# A nanobody against a DUF86 protein

Charged side chains are comfortable in water, so a binder that covers them must replace the interactions it takes away. That is the problem posed by this DUF86 domain-containing protein from Methanobrevibacter sp., whose helical site mixes glutamates with basic and aromatic residues. All structures and binding effects here are computational predictions, with no experimental measurements behind them.

Target sequence: MIDKNATESMEQAVCYELRNIIKEHGAFYNSEHEGYAILLEEVEELKESVDVIQRYLSDLWTNIRNNEIKNINLDGIGNWARSAAEEAIQVAAVSEKFLSSVNKNTL

Starting nanobody: QVQLQESGGGLVQAGGSLRLSCAASGSVPSLRSITWYRQAPGKQREWVATMNRHGNTAYASSVEGRFTLSRDNAKNTVYLQMNSLKPEDTAVYYCNLYRGGREYWGQGTQVTVSS

Predicted complex (target, then binder):
Amino acid sequence: MIDKNATESMEQAVCYELRNIIKEHGAFYNSEHEGYAILLEEVEELKESVDVIQRYLSDLWTNIRNNEIKNINLDGIGNWARSAAEEAIQVAAVSEKFLSSVNKNTL
Amino acid sequence: QVQLQESGGGLVQAGGSLRLSCAASGSVPSLRSITWYRQAPGKQREWVATMNRHGNTAYASSVEGRFTLSRDNAKNTVYLQMNSLKPEDTAVYYCNLYRGGREYWGQGTQVTVSS
């Protein structure tokens, strides 16, 4: 579990991303179908980043067996882990916008 | 419906260069995330390179520094520039697109590097 201050920083990143999405595209999705489609796209991009990490990890193992550790494997894992974190923030923001879109009809 | 077409393969001497193209047509207007794979005779298909929707790239260590991904969104095409080719690069090269829960493959283009 990461530090409390790091968790708060992550929550601020989600809030900032949500505000940017709202500024560019409005506060609500036009339909549940639109909300689902956007959320699906973000989840698929997160999955792609994880898949790249796994490809680098497999490549790293091959290089370890051959006594040829390459910086590109470790640099790649780190960089794509940061990309995965960014995609996860976008998923959280889109999910929150979708929830708000669903809830606007209950007040 | 998405159709992917690879082109640009051929026969080249070791140390030479080729540029492969992956073009998309049909209902998908752009190539957002593209992965290249290759398969040599008698071997399993192996990952070569990936470009995501943001233009970030990843390369297998066997091709890093020699292969470069790029794209032309106006032509809906992703390119794989292959330099300093080795006989070990001999394979059928495939482009792959994952979108909307579906995986799309091209037919492949043959690359043969003679020693």

Numbering is sequential along each chain, rather than by an antibody scheme. Substitutions are always in the binder. Each mutant is made from, and compared with, the best design so far, called the reference.

## The glutamate-rich helix

R32, in the binder's CDR1, forms a salt bridge with the target's E41. If we introduce R32A, does predicted binding go down?

No, it holds about steady, and the reference stays. Alanine makes no lasting contact, so the bridge seems dispensable in this design.

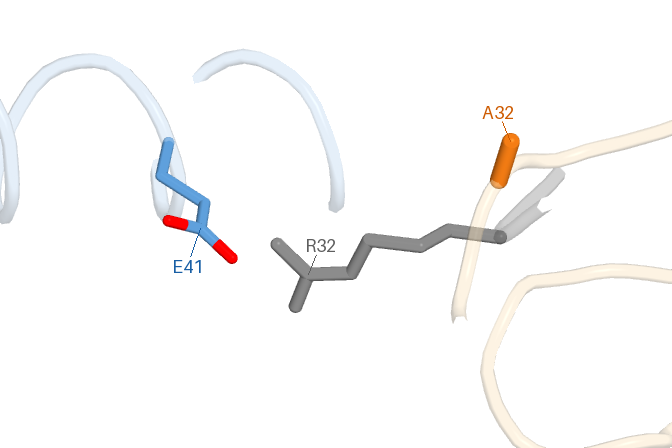
R32A near the target's E41, with the old side chain gray, the new one orange and target residues blue. Throughout, dashed lines are the polar contacts of just the one model drawn; only those that persist from model to model count as bonds in the text.

In CDR2, T50 touches the target's V52 and R55, R53 its E42 and E45, and H54 its E87. Would discarding T50W/R53H/H54R mean missing a better binder?

No, predicted binding falls sharply. The mutant cannot be placed reliably on the target. Tryptophan may crowd the space threonine fills, but no substitution is isolated.

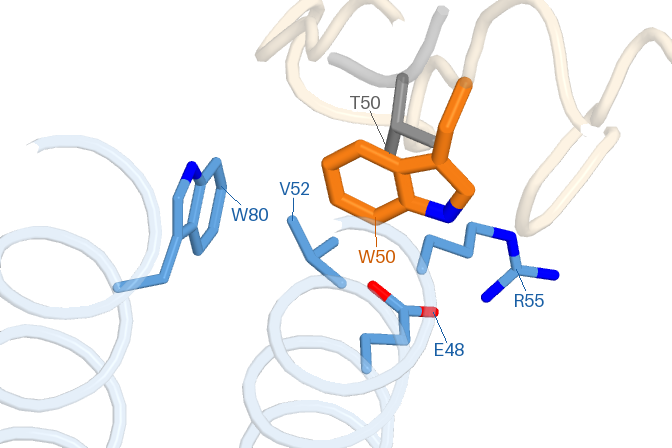
T50W beside the target's E48, V52, R55 and W80.

In CDR3, R99 grazes the target's E44, while R102 and E103 have no stable contacts. Does R99L/R102E/E103D bind more tightly or more loosely?

Neither: it is predicted to bind about as well, and is not kept. Neighboring contacts shift, but none of the new residues engages the target, probably explaining the tolerance.

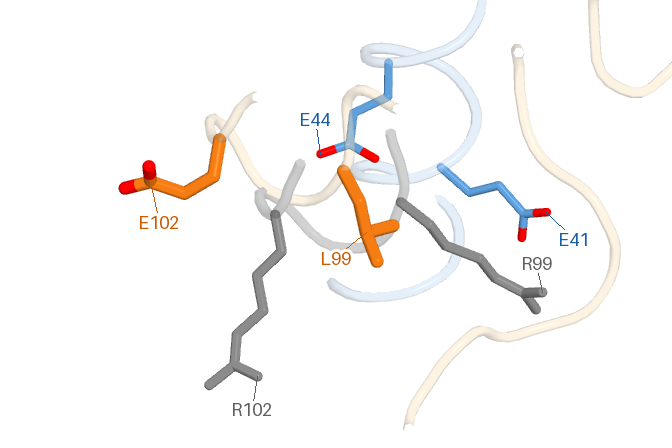
R99L and R102E with the target's E41 and E44.

The binder's R53 bridges to the target's E42, A58 rests against its Y56 and W80, and R99 brushes its E44. How does R53S/A58S/R99L compare?

Its predicted binding is far weaker, with no dependable pose. Since R99L was tolerated in the previous combination, suspicion falls on the lost charge at 53 or the hydroxyl added beside aromatic rings at 58.

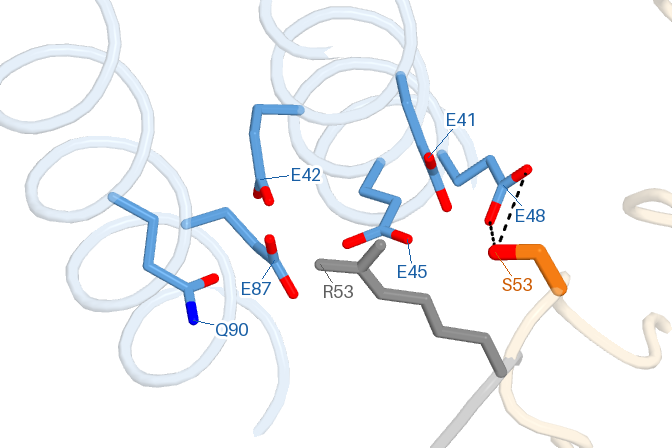
R53S among the target's E41, E42, E45, E48, E87 and Q90.

## The aromatic patch and its surroundings

S33 in CDR1 skims the target's E48, N56 in CDR2 lies against its W80, and G100 in CDR3 makes a backbone hydrogen bond to its E44. Does S33A/N56L/G100F outperform the reference?

Yes, in the prediction, and it becomes the reference. A33 packs against the target's E48, L56 against W80, and F100 against L40 and E41 while keeping the backbone bond. The binder's R32 also gains a bridge to the target's E44, and T57 a backbone bond to W80. Better nonpolar packing is plausible, though the credit cannot be divided.

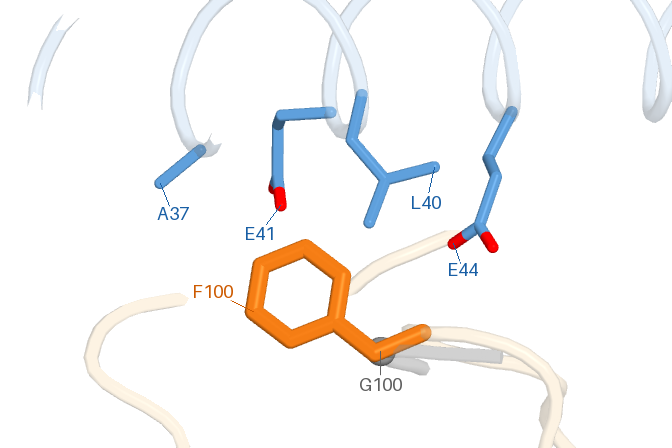
G100F with the target's A37, L40, E41 and E44.

The binder's T57 meets the target's W80 through that backbone bond. If we introduce T57W, does predicted binding drop?

No, it rises, and W57 is carried forward. The bond persists, while the binder's R32 gains a bridge to the target's E48 and A33 a backbone bond to it. Tryptophan adds no contact of its own, so the benefit may be indirect.

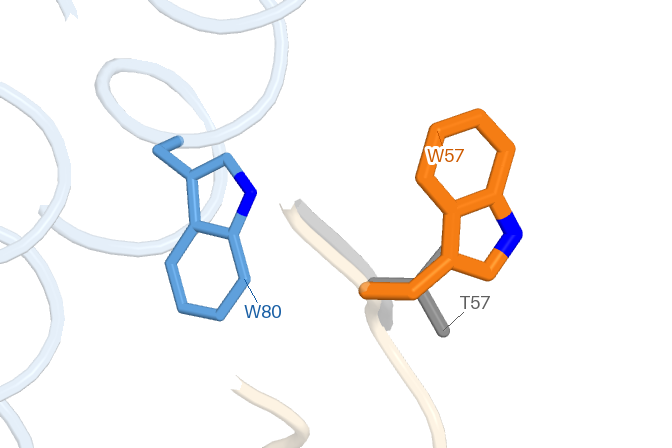
T57W beside the target's W80.

The binder's N52, L56 and A58 all lie against the target's W80, with A58 also touching its Y56. Would passing over N52Y/L56F/A58S cost us a better binder?

No, computed binding is much worse, and no reliable pose emerges. The added rings may overfill this patch, although A58S is again a suspect.

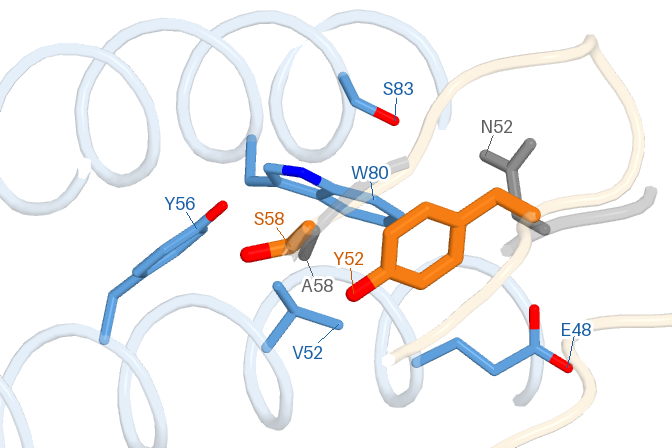
N52Y and A58S, laid onto the earlier design's pose, with the target's E48, V52, Y56, W80 and S83.

## Charge pairs and the CDR2 surface

The binder's R32 now bridges to the target's E41, E44 and E48, and R99 to E41. Y59, in CDR2, bonds through its backbone to the target's Y56. Is R32M/Y59D/R99Y tighter or looser?

Far looser, the model predicts. The backbone bond at 59 survives, but M32 and Y99 make no sustained contact, and backbone bonds from the binder's A33 and W57 disappear. Removing positive charge opposite the glutamates is a likely cause.

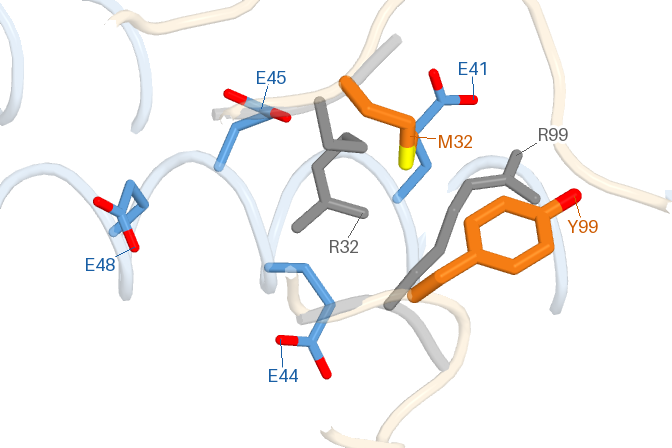
R32M and R99Y facing the target's E41, E44, E45 and E48.

The binder's T35 grazes the target's R55, A58 sits against its Y56 and W80, and G101 makes a backbone bond to its E44. How does T35D/A58P/G101S fare?

It is predicted to bind much more weakly, without a trustworthy pose. Proline could distort the CDR2 backbone, but the cause is unresolved.

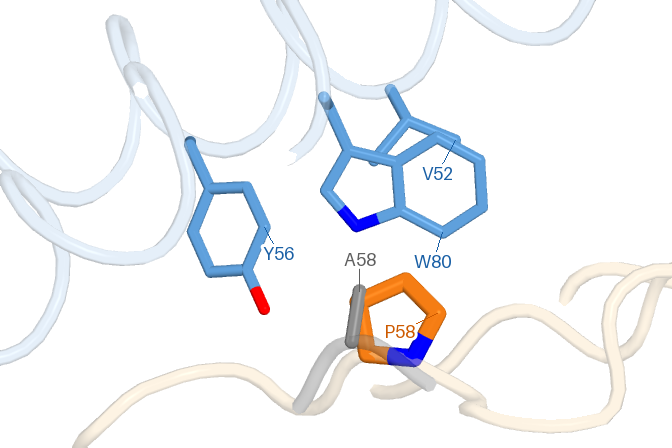
A58P with the target's V52, Y56 and W80.

Besides A58 on the aromatic patch, the binder has R99 paired with the target's E41 and F100 backbone-bonded to its E44. Does A58G/R99W/F100L beat the reference?

No, it falls far short in the prediction. L100 keeps the bond and touches the target's L40, but G58 hardly reaches the rings, and W99 only packs against the target's E41. Losing the methyl group or the charge could be responsible.

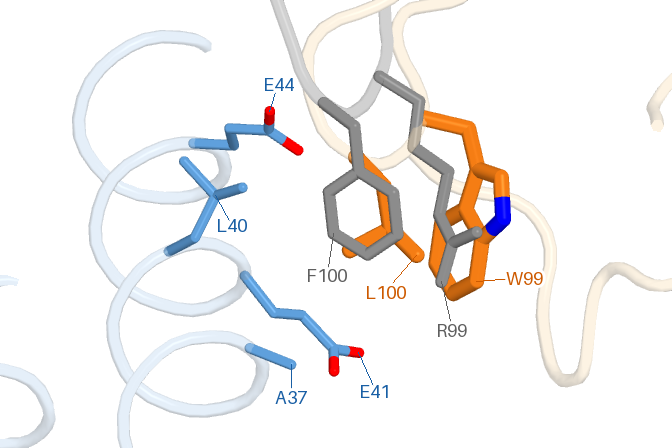
F100L and R99W near the target's A37, L40, E41 and E44.

The binder's L56 leans on the target's W80. With L56Y, does predicted binding go down?

Yes, steeply. Tyrosine packs against the target's N79, W80 and S83 and hydrogen-bonds to E86, yet the binder's A33 loses its bond to the target's E48, and Y98 its packing on K47. The larger ring may shift the whole binder, so extra local contacts need not help.

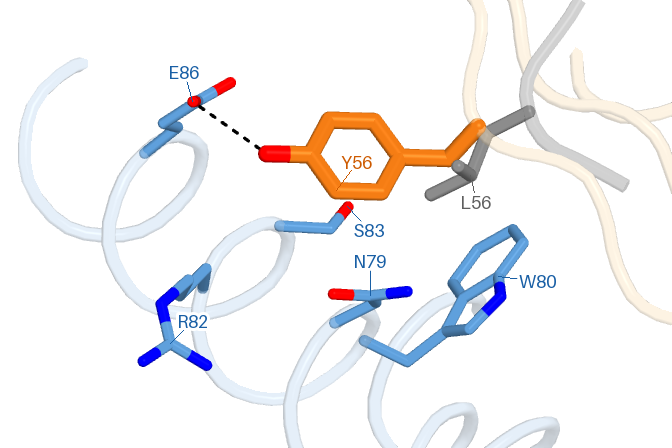
L56Y among the target's N79, W80, R82, S83 and E86.

## CDR1 and CDR3 along the acidic helix

The binder's R32 spans the target's E41, E44 and E48, R99 pairs with E41, and Y59 bonds to the target's Y56. Would omitting R32K/Y59T/R99H mean overlooking an improvement?

No, expected binding declines greatly. K32 bridges only to the target's E41, H99 hydrogen-bonds to it, and T59 loses the backbone bond. Lysine may lack the spread of arginine's guanidinium group, though the other substitutions could contribute.

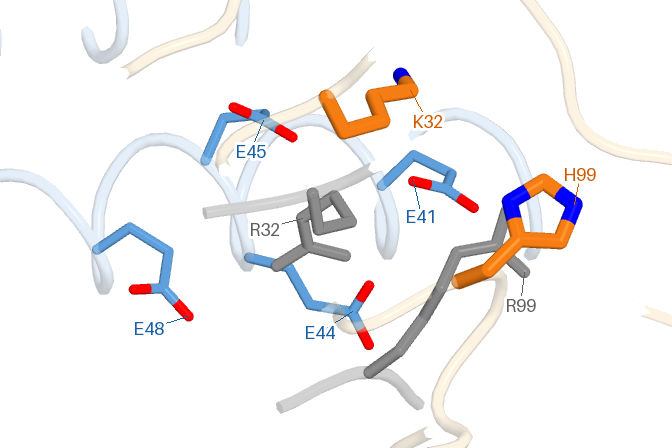
R32K and R99H with the target's E41, E44, E45 and E48.

The binder's R32 also packs against the target's E44 and E45. Does R32Y alone make binding tighter or looser?

Much looser, by prediction. Tyrosine finds no steady partner, and the binder's A33 loses its backbone bond. R32A was harmless when arginine reached only the target's E41, so this position seems to matter more now that its network has grown.

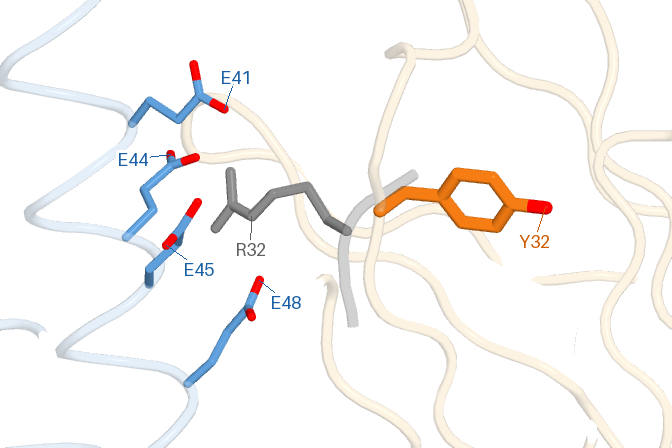
R32Y opposite the target's E41, E44, E45 and E48.

The binder's R53 pairs with the target's E45, L56 touches its W80, and Y98 in CDR3 lies against its E44 and K47. How does R53K/L56V/Y98R compare?

Modelled binding is far weaker. K53 and V56 keep those partners. R98 bridges to the target's D51 but sits close to its K47, so repulsion may contribute.

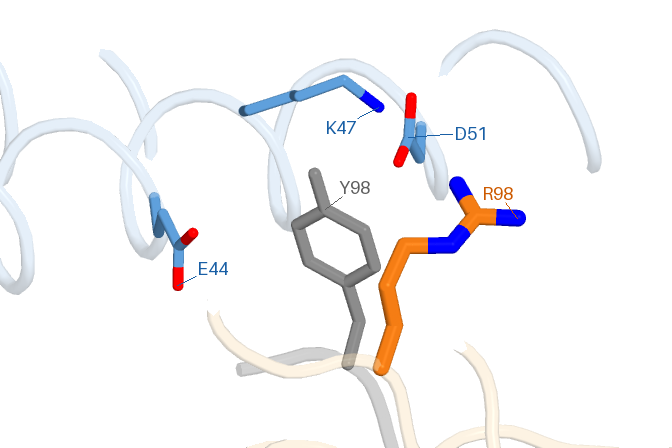
Y98R with the target's E44, K47 and D51.

The binder's Y59 bonds to the target's Y56, and F100 and G101 to its E44, all through backbone atoms. Does Y59L/F100G/G101E outperform the reference?

Yes, it is predicted to bind better and becomes the reference. The backbone bonds all remain, suggesting that the phenylalanine at 100 is unnecessary. The contacts do not explain the gain.

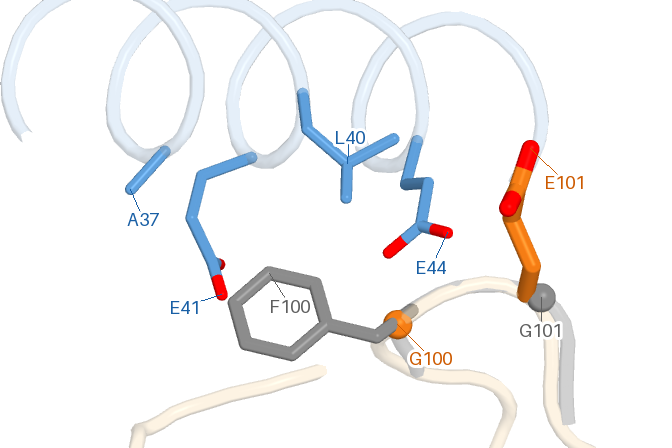
F100G and G101E near the target's A37, L40, E41 and E44.

## Across both patches

The binder's T35 brushes the target's R55, N52 packs against its W80, and W57 makes a backbone bond to that tryptophan. If we introduce T35I/N52G/W57Y, does predicted binding fall?

Yes, by a wide margin. I35 remains peripheral, G52 and Y57 scarcely reach the target's W80, and the binder's R32 and A33 lose their bonds to E48. A looser hold on the aromatic patch may unsettle CDR1.

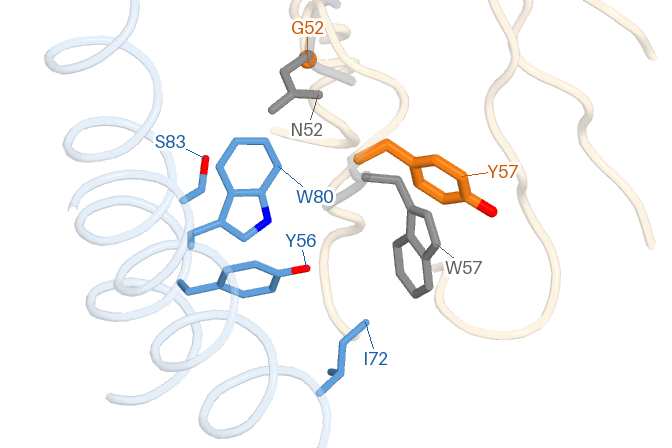
W57Y and N52G with the target's Y56, I72, W80 and S83.

The binder's L56 touches the target's N79 and W80, W57 bonds to W80, and Y98 rests on the target's E44 and K47. Would setting aside L56E/W57I/Y98K forfeit a better binder?

No, predicted binding is much poorer. E56 puts a charge against the target's W80, I57 loses the backbone bond, and K98 pairs with the target's D51 but approaches its positive K47 and R55. Any of these could be costly.

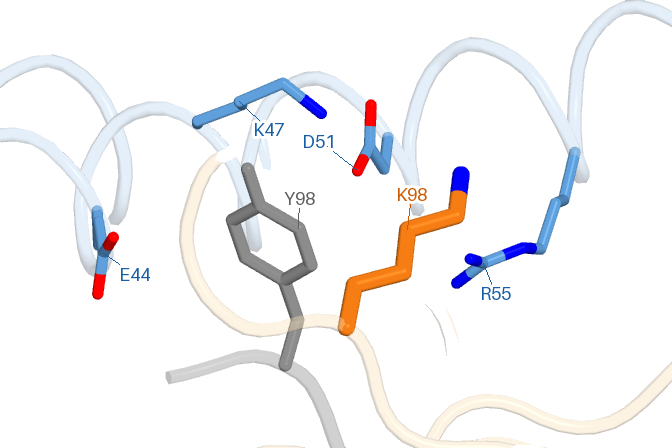
Y98K among the target's E44, K47, D51 and R55.

The binder's R32 still bridges to the target's E41, E44 and E48. Does R32D bind more tightly or more loosely?

Far more loosely, according to the model. Aspartate loses the bridges and sits near the target's like-charged E48, while the binder's A33 and Y98 lose contacts too. Repulsion probably compounds the loss of arginine.

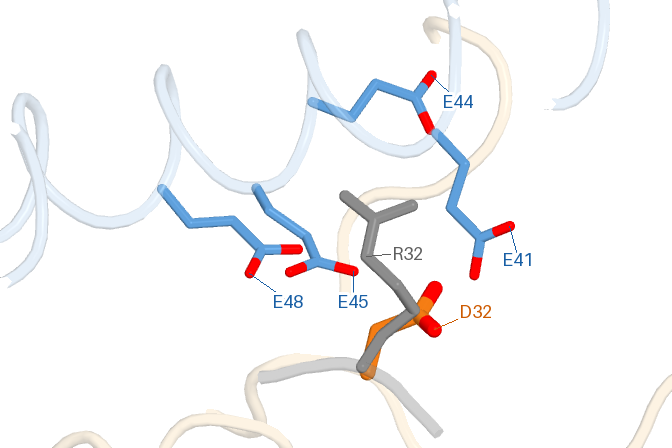
R32D facing the target's E41, E44, E45 and E48.

## The whole interface

The best design carries S33A, N56L, T57W, Y59L and G101E, with glycine restored at 100. It has a confidently modelled interface and is predicted to bind far better than the start.

Final nanobody: QVQLQESGGGLVQAGGSLRLSCAASGSVPSLRAITWYRQAPGKQREWVATMNRHGLWALASSVEGRFTLSRDNAKNTVYLQMNSLKPEDTAVYYCNLYRGEREYWGQGTQVTVSS

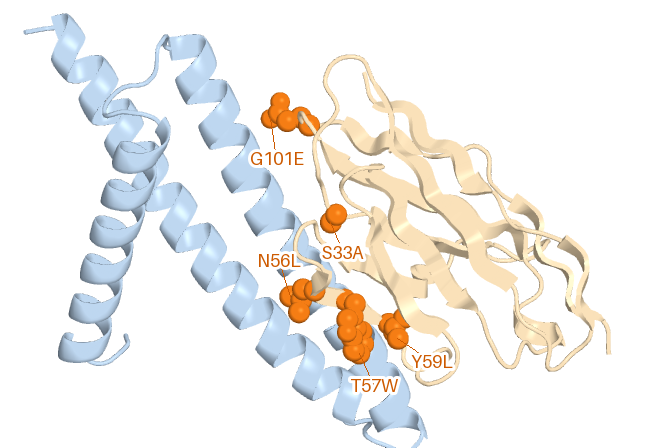
The final complex, with the target pale blue, the binder pale orange and side chains that differ from the start as orange spheres.

Along the acidic helix, the predictions favor arginine at binder position 32, reaching the target's E41, E44 and E48, with a small alanine at 33. Positive side chains at 53 and 99 and an uncharged aromatic at 98 also suit the model, on less direct evidence. Binder positions 100 and 101 hold the target's E44 through the backbone, as 59 holds its Y56.

Around the target's W80, the predictions favor leucine at binder position 56 and tryptophan at 57, flanked by N52 and A58. The binder's W47, T50 and S61 extend the interface to the target's R55, D59 and N63.

The clearest things to avoid are tyrosine or aspartate at binder position 32 and tyrosine at 56. Positive charge at 98 and replacements for A58 also look unfavorable, though they appear only alongside other substitutions.